# Side-chain choices in a nanobody against ribonuclease VapC

Target, ribonuclease VapC from Rhodospirillales: MSARIVDASVAVRWFFPEPGREEALGILRSASFLAAPDLIVPEVCNVAWKKVRLGQARPDQAMDISRRLRGFFADLAPSPTIAPRAVEIALEIGHPVYDCFYVALAEQRSLPLTTADRRLAARLAGTAYKGLVQPLGCQPLG

Starting nanobody (numbered sequentially, not by an antibody scheme): QVQLQESGGGLVQAGGSLRLSCAASGSTFGIKLMGWYRQAPGKQREFVAISGGSKIGYAGSVKGRFTISRDNAKNTVYLQMNSLEPEDTAVYYCNVFQGASAYWGQGTQVTVSA

A model of the two together, with the target as the first chain:
């Protein structure tokens, strides 16, 4: 599958040495169509800012991320257009709404959501949304 | 409002080729994503291919056999289907996304005989 939704947990691994980085880079190399809610941009930027505050990244790295992240995506869907469905899902499964924007977009586009967030993947596995999620490291390359 | 009209479906023997077309009309400003989905009898609608400008995605089952292309001047998306297999038998739907709004065509039947 060369088209997928990714969340901030995958995108963070493109820039930082987190466990699963090689799998996340594999998605970037093999997928030719990436999508996400546009809220992925402030999410990843906030992670970069936190890493600078902790001495784990340079300020110029955070600035580079802020400029380059958009270019990886064919579709940065406007979060306001996703929000009503994201809230419905969040209320249904009892999960924080930020993650449910990604689930809602995956549903709307009929594309798999890849996540490195084990808690999100585990939460979805017990719901009607389990077929939308592919945990990082569980999909074939290419 | 966006209206979509598919054409090019039909009956073909395994190994054959078909070319689907889908013309968008109406309020087409701001359409960026155009794609193809399919639904076989008794199955859920599944993704086939999508084009968003220079970026193109395919389902794994069709990659290397199917090619999506666009004529932006005509607001038309195409699906060239080569090396067709009986498992490709489905109603093929054209779709566009204008923001979060999805517009769907009526579908065109593709039947691949063994």
């Amino acid at each position: 599958m060369s088209a997928r939704i990714v969340d901030a947990s995958v995108a963070v691994r493109w820039f930082f040495p987190e466990p699963g980085r090689e799998e996340a880079l594999g998605i970037l190399r093999s997928a030719s169509f990436l999508a996400a809610p546009d809220l992925i941009v402030p999410e990843v930027c906030n992670v970069a800012w936190k890493k600078v505050r902790l001495g784990q990244a340079r300020p110029d790295q955070a600035m580079d991320i802020s400029r380059r992240l958009r270019g990886f995506f064919a579709d940065l869907a406007p979060s306001p257009t996703i929000a009503p469905r994201a809230v419905e899902i969040a209320l249904e499964i009892g999960h924080p709404v930020y993650d449910c924007f990604y689930v809602a977009l995956a549903e709307q586009r009929s594309l798999p959501l890849t996540t490195a967030d084990r808690r999100l993947a585990a939460r979805l596995a017990g719901t009607a949304y389990k077929g939308l999620v592919q945990p990082l490291g569980c999909q074939p390359l290419g | 409002q966006v209206q979509l009209q598919e054409s090019g479906g039909g009956l073909v023997q395994a190994g054959g080729s078909l070319r689907l077309s889908c013309a968008a009309s109406g309020s087409t400003f701001g359409i960026k994503l155009m794609g193809w989905y399919r639904q076989a009898p008794g199955k859920q609608r599944e993704f086939v291919a999508i084009s968003g400008g220079s970026k193109i995605g395919y389902a794994g089952s069709v990659k290397g056999r199917f090619t999506i292309s666009r004529d932006n001047a005509k607001n038309t998306v195409y699906l060239q289907m080569n090396s067709l297999e009986p498992e490709d038998t489905a109603v093929y739907y054209c779709n566009v996304f204008q923001g979060a709004s999805a517009y769907w065509g009526q579908g065109t039947q593709v039947t691949v005989s063994a």

All structures and binding effects described here are computed predictions, not measurements.

## CDR2 and CDR3

What happens when the nanobody's CDR2 takes the mutation Ile50 to Arg?

This is predicted to diminish binding sharply. Ile50 rests against the target's Phe33, a nonpolar pairing, whereas the arginine variant cannot be placed reliably on the target. A long, charged side chain is probably hard to accommodate in that spot. The starting design remains the current lead.

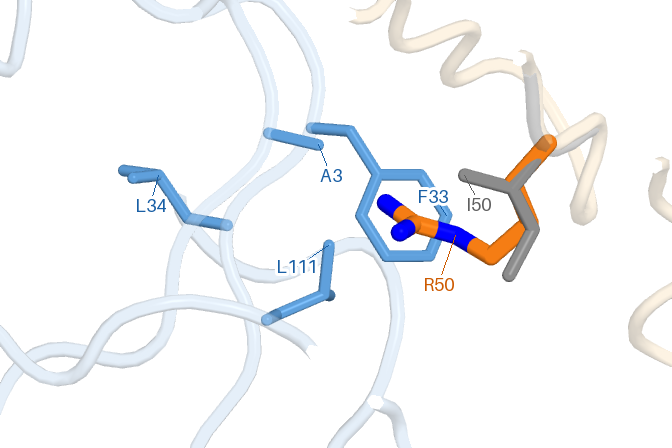
Ile50 to Arg, overlaid on the earlier pose, with the old side chain in gray, the new one in orange and target residues Ala3, Phe33, Leu34 and Leu111 in blue. These views use one predicted model apiece and draw its polar contacts as dashes; some don't hold up in repeat predictions, and the text doesn't count them.

How does Phe97 to Glu, in CDR3, fare?

The predicted effect is positive. Phenylalanine lies against the target's Arg109, and glutamate replaces that contact with a salt bridge to the same residue. The new negative charge also comes near the target's Asp75, but the attraction appears to outweigh any repulsion. The Glu97 variant becomes the current lead.

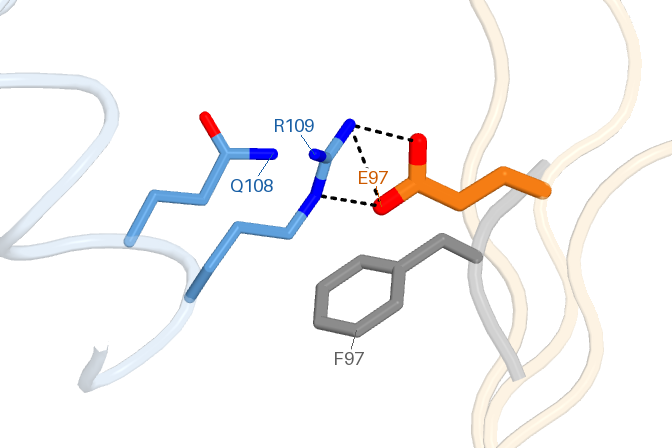
Phe97 to Glu, beside target residues Gln108 and Arg109.

What follows from combining Tyr58 to Arg and Ala59 to Val in CDR2 with Glu97 to Leu in CDR3?

The predicted effect is strongly negative, and the current lead stays. Before the change, Tyr58 hydrogen-bonds through its backbone to the target's Ser2, Ala59 grazes the target's Met1, and Glu97 pairs with the target's Arg109. Afterward, no dependable binding arrangement emerges. Leucine cannot form the salt bridge, but any of the three mutations could contribute to the loss.

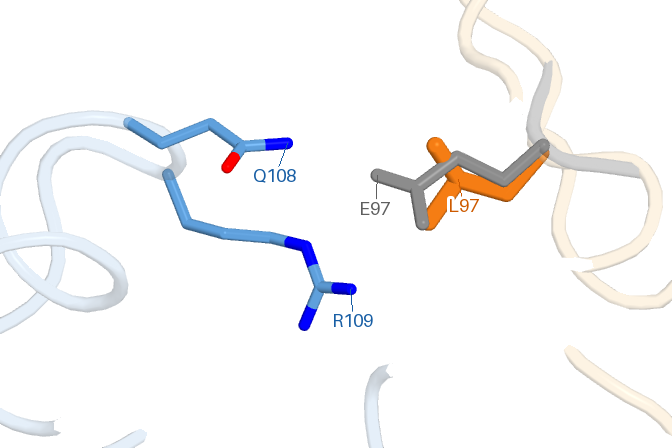
Glu97 to Leu, overlaid on the earlier pose, with target residues Gln108 and Arg109.

What does Ser54 to Gly do in CDR2?

It is predicted to boost binding greatly. Neither residue makes a lasting contact with the target, so direct contacts do not explain the gain. Elsewhere, the nanobody's Lys32 acquires a salt bridge with the target's Asp75. Glycine allows backbone angles that other residues disfavor, which may let the neighboring loops settle differently. Gly54 joins Glu97 in the current lead.

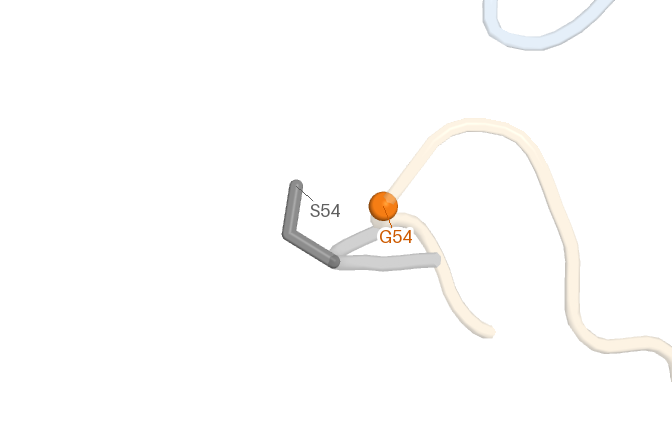
Ser54 to Gly, with no target residue near enough to be drawn.

## CDR1 and CDR2 opposite the target's Phe33

How does the design respond to Leu33 to Ile in CDR1?

This mutation is predicted to diminish binding, and it is set aside. Leu33 touches both Phe33 and Asp75 of the target, while isoleucine here keeps only the Asp75 contact. The adjacent Lys32 also loses its salt bridge to the target's Asp75 and its hydrogen bond to the backbone of the target's Ala74. The two side chains are equal in size, so isoleucine's branch near the backbone may be what disturbs the fit in this setting.

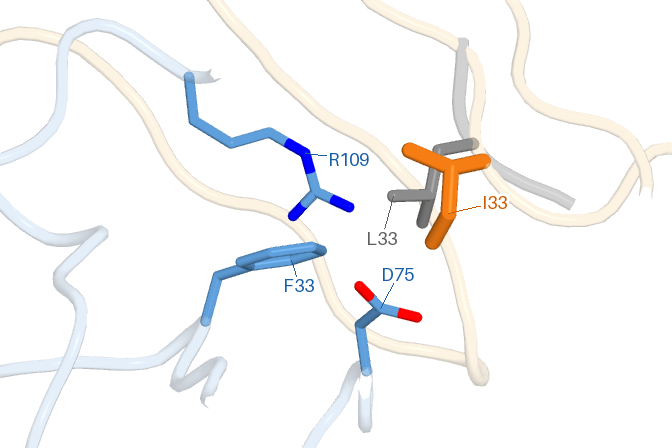
Leu33 to Ile, with target residues Phe33, Asp75 and Arg109.

What is the effect of Gly52 to Tyr in CDR2?

The predicted effect is strongly negative. Gly52 just brushes the target's Phe33 and Ala74, and with tyrosine the nanobody's placement becomes uncertain. Glycine has no side chain, so its light contact may signal a close approach with no room for a ring. The current lead keeps Gly52.

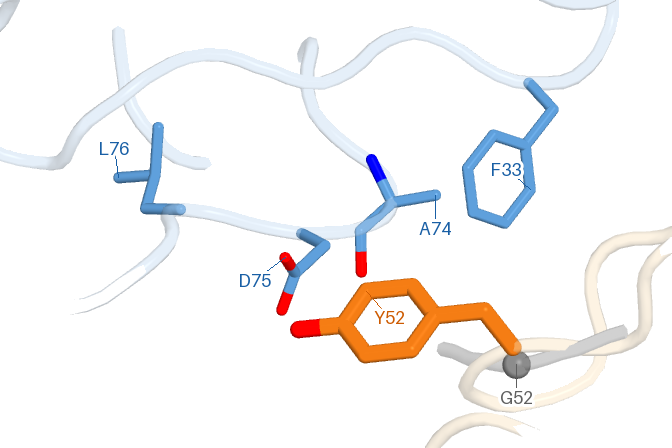
Gly52 to Tyr, overlaid on the earlier pose, with target residues Phe33, Ala74, Asp75 and Leu76.

What about Gly52 to Leu at the same position?

This too is predicted to diminish binding sharply, and it is dropped. Leucine might seem a good partner for the target's Phe33 and Ala74, yet glycine's light contacts give way to an unreliable complex. With an aromatic and an aliphatic residue faring alike, the likely problem is bulk or the loss of glycine's backbone freedom.

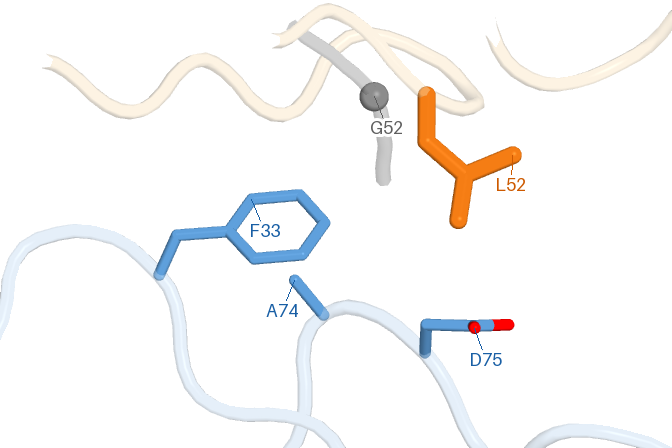
Gly52 to Leu, near target residues Phe33, Ala74 and Asp75.

Where does Leu33 to Val in CDR1 take the design?

The predicted effect is strongly negative, so Leu33 stays. Valine loses leucine's contact with the target's Phe33 and only skims the target's Asp75 and Arg109. The nanobody's Lys32 again loses its hydrogen bond to the target's Ala74. Valine branches near the backbone like isoleucine but is a carbon smaller, and it probably cannot fill the space.

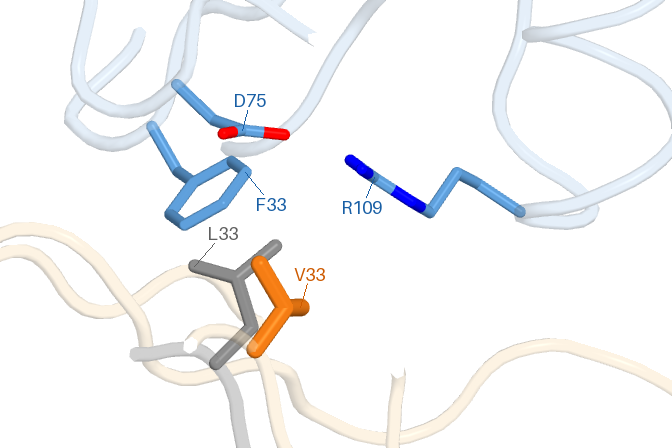
Leu33 to Val, with target residues Phe33, Asp75 and Arg109.

What happens when one step brings Leu33 to Thr in CDR1, Ile50 to His in CDR2 and Ala100 to Leu in CDR3?

Together they are predicted to diminish binding severely, and none is kept. In the current lead, Leu33 and Ile50 both lean on the target's Phe33, while Ala100 meets the target's Thr81. The variant has no well-defined position on the target. Making both partners of that ring more polar is a plausible cause, although this step cannot separate the mutations.

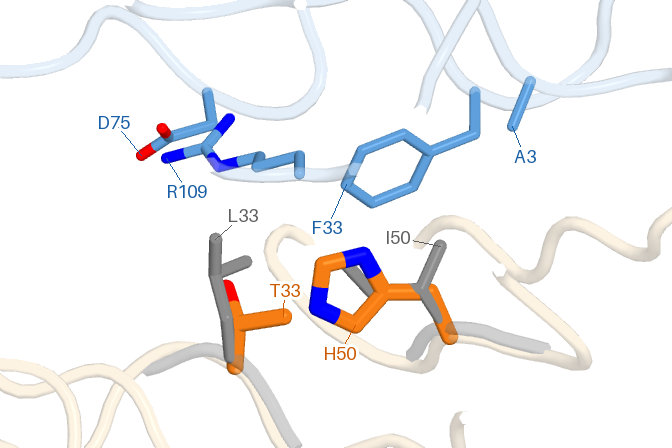
Ile50 to His and Leu33 to Thr, overlaid on the earlier pose, with target residues Ala3, Phe33, Asp75 and Arg109.

How does Ile50 to Thr fare in CDR2?

Its predicted effect is strongly negative, leaving the current lead unchanged. Threonine shares isoleucine's branching but offers the target's Phe33 less nonpolar surface, and no trustworthy complex results. Since both small, polar threonine and long, charged arginine do poorly, the position seems to need a hydrophobic side chain of suitable size.

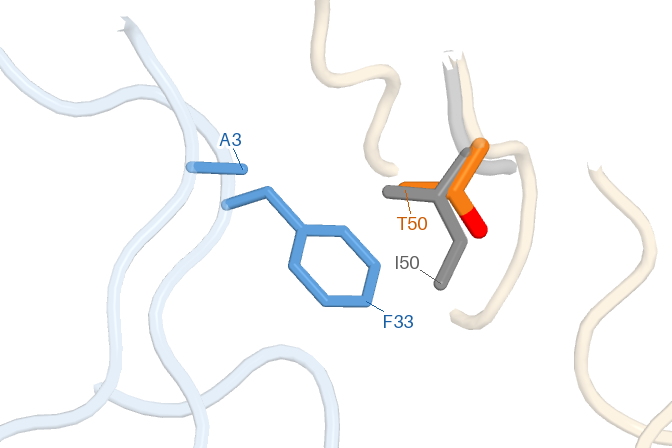
Ile50 to Thr, overlaid on the earlier pose, with target residues Ala3 and Phe33.

What comes of Gly57 to Asn, further along CDR2?

The mutation is predicted to diminish binding greatly and is not adopted. Gly57 lightly touches the target's Ser2, Ala3, Ser32 and Phe33, whereas the asparagine variant finds no convincing fit. The nanobody residues on either side, Ile56 and Tyr58, hydrogen-bond to the target through their backbones. A side chain between them may push this stretch away.

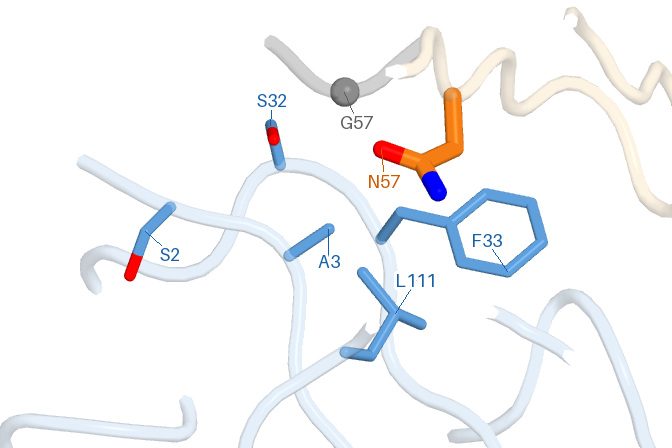
Gly57 to Asn, among target residues Ser2, Ala3, Ser32, Phe33 and Leu111.

What results from Leu33 to Glu in CDR1, together with Gly52 to Met and Tyr58 to Phe in CDR2?

The predicted effect is strongly negative, and all three are discarded. The complex is too uncertain to show new contacts, but the old ones suggest two liabilities. Glutamate would put a negative charge by the target's Phe33 and Asp75, and methionine adds bulk where tyrosine and leucine fare badly. Phenylalanine could in principle keep Tyr58's backbone bonds to the target's Ser2, but its own effect is unknown.

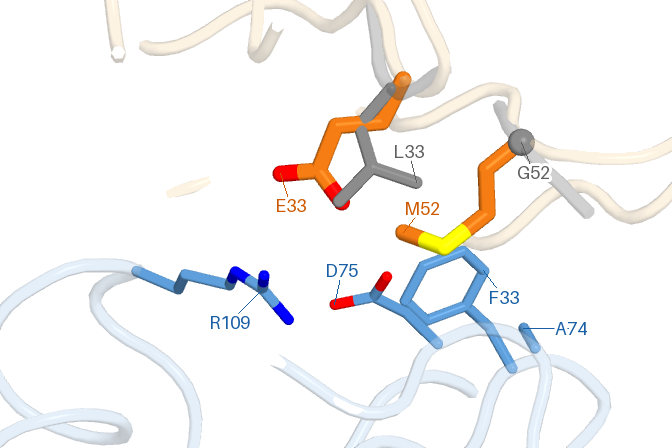
Leu33 to Glu and Gly52 to Met, overlaid on the earlier pose, with target residues Phe33, Ala74, Asp75 and Arg109.

## The loops along the target's Ala74 to Thr81

What does Lys32 to Trp do in CDR1?

It is predicted to diminish binding sharply, so the current lead stands. Lys32 donates a hydrogen bond to the backbone of the target's Ala74 and forms a salt bridge with the target's Asp75. With tryptophan, the nanobody has no reliable placement. The bulky, neutral ring cannot supply the charge pairing, which likely accounts for part of the loss.

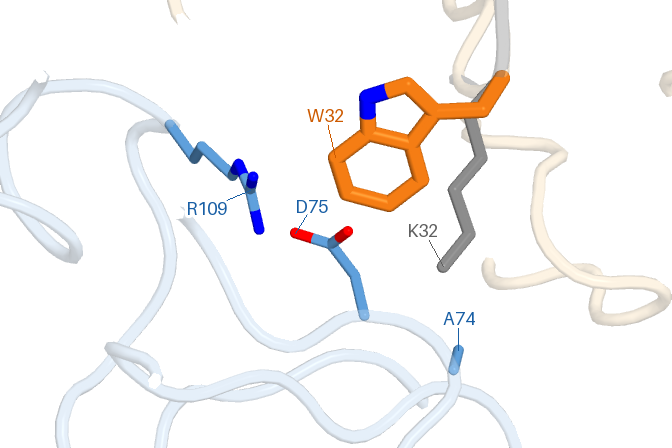
Lys32 to Trp, overlaid on the earlier pose, with target residues Ala74, Asp75 and Arg109.

How do Gly52 to Arg and Tyr58 to Arg in CDR2 fare alongside Glu97 to Asp in CDR3?

Their combined predicted effect is strongly negative, and none carries forward. No credible complex remains to inspect. Arginine at position 52 may crowd the target's Phe33 and Ala74, while arginine at 58 could disturb the backbone bonds to the target's Ser2. Aspartate keeps Glu97's charge but has less reach toward the target's Arg109. Earlier steps cast suspicion on position 52 without settling the matter.

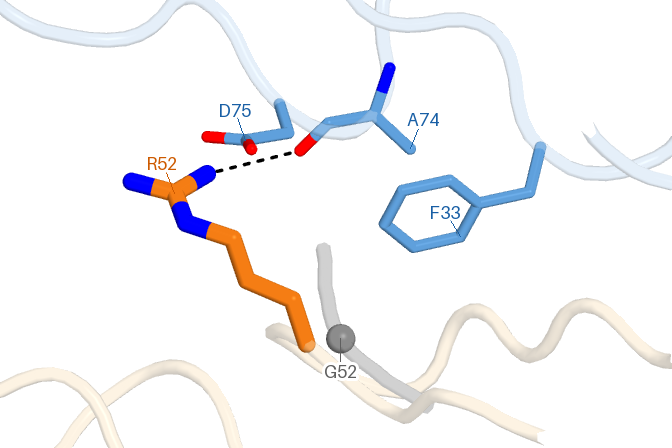
Gly52 to Arg, near target residues Phe33, Ala74 and Asp75.

What is the outcome of Ala100 to Lys in CDR3?

This step is predicted to diminish binding greatly, and Ala100 is retained. Both alanine and lysine sit against the target's Thr81, so the contacts do not explain the drop. Confining a long, charged side chain there may carry a cost that no new polar bond repays.

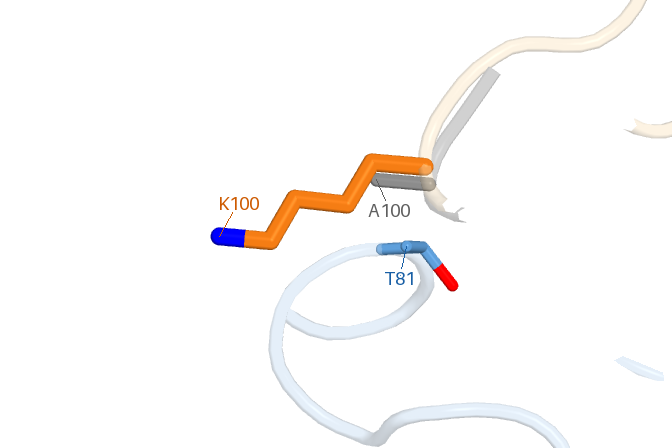
Ala100 to Lys, beside target residue Thr81.

What happens with Lys32 to Arg and Leu33 to Ile in CDR1, plus Ile56 to Asn in CDR2?

The combination is predicted to boost binding and becomes the current lead. Arg32 keeps the salt bridge to the target's Asp75 and adds contact with the target's Pro78, though it gives up the hydrogen bond to the target's Ala74 and approaches the like charge of the target's Arg109. Asn56 preserves the hydrogen bond to the target's Ser32, which uses the nanobody's backbone. Glu97 also gains a hydrogen bond to the target's Gln108.

Ile33 now touches both Phe33 and Asp75 of the target, as leucine does. Introduced alone, it loses the Phe33 contact, so its fit seems to depend on the accompanying changes. No single mutation can be credited with the gain.

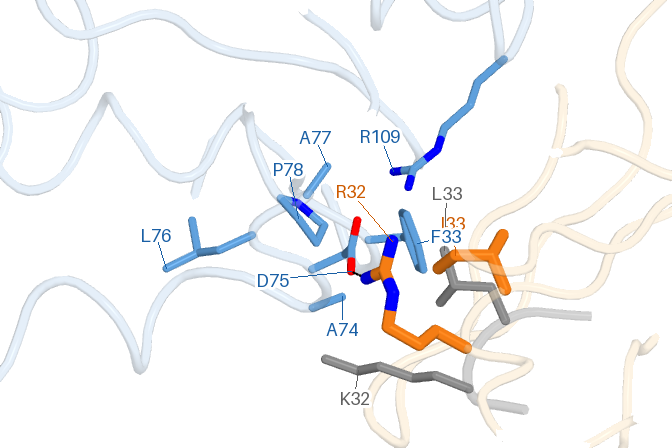
Lys32 to Arg and Leu33 to Ile, with target residues including Phe33, Ala74, Asp75, Pro78 and Arg109.

## The whole interface

This lead is the best design overall, with a confidently modelled interface and far better predicted binding than the start. It carries Lys32 to Arg, Leu33 to Ile, Ser54 to Gly, Ile56 to Asn and Phe97 to Glu.

Final nanobody: QVQLQESGGGLVQAGGSLRLSCAASGSTFGIRIMGWYRQAPGKQREFVAISGGGKNGYAGSVKGRFTISRDNAKNTVYLQMNSLEPEDTAVYYCNVEQGASAYWGQGTQVTVSA

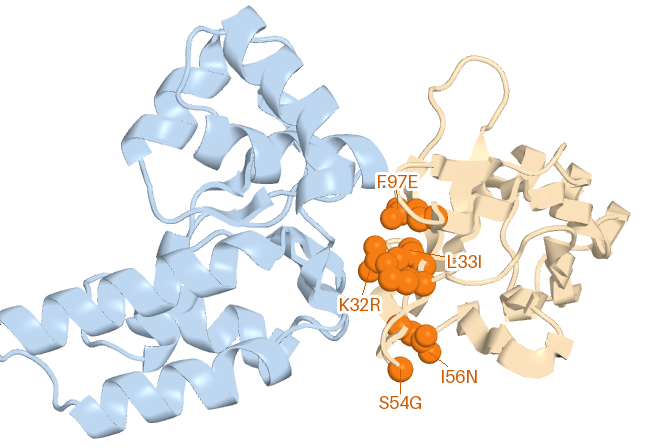
The final complex, with the target in pale blue, the nanobody in pale orange and the side chains that differ from the start as orange spheres.

The predictions favor a binder that meets the target's Phe33 with hydrophobic side chains: isoleucine at position 50 and leucine at 33, or isoleucine at 33 when accompanied by Arg32 and Asn56. They also favor complementary charges nearby, with lysine or arginine at 32 for the target's Asp75 and glutamate at 97 for the target's Arg109.

In CDR2, glycine is preferred at 52, 54 and 57 over the alternatives tried, while the backbones of 56 and 58 bond to the target's Ser32 and Ser2. The modelled interface also uses framework residues that no step tests: Tyr37 bonds to the backbone of the target's Arg109, and Phe47 covers the target's Met1, Ala3, Ser110 and Leu111.

The predictions argue against adding bulk at binder positions 52 and 57, placing polar or charged residues at 50, shortening 33 to valine, or introducing tryptophan at 32 or lysine at 100.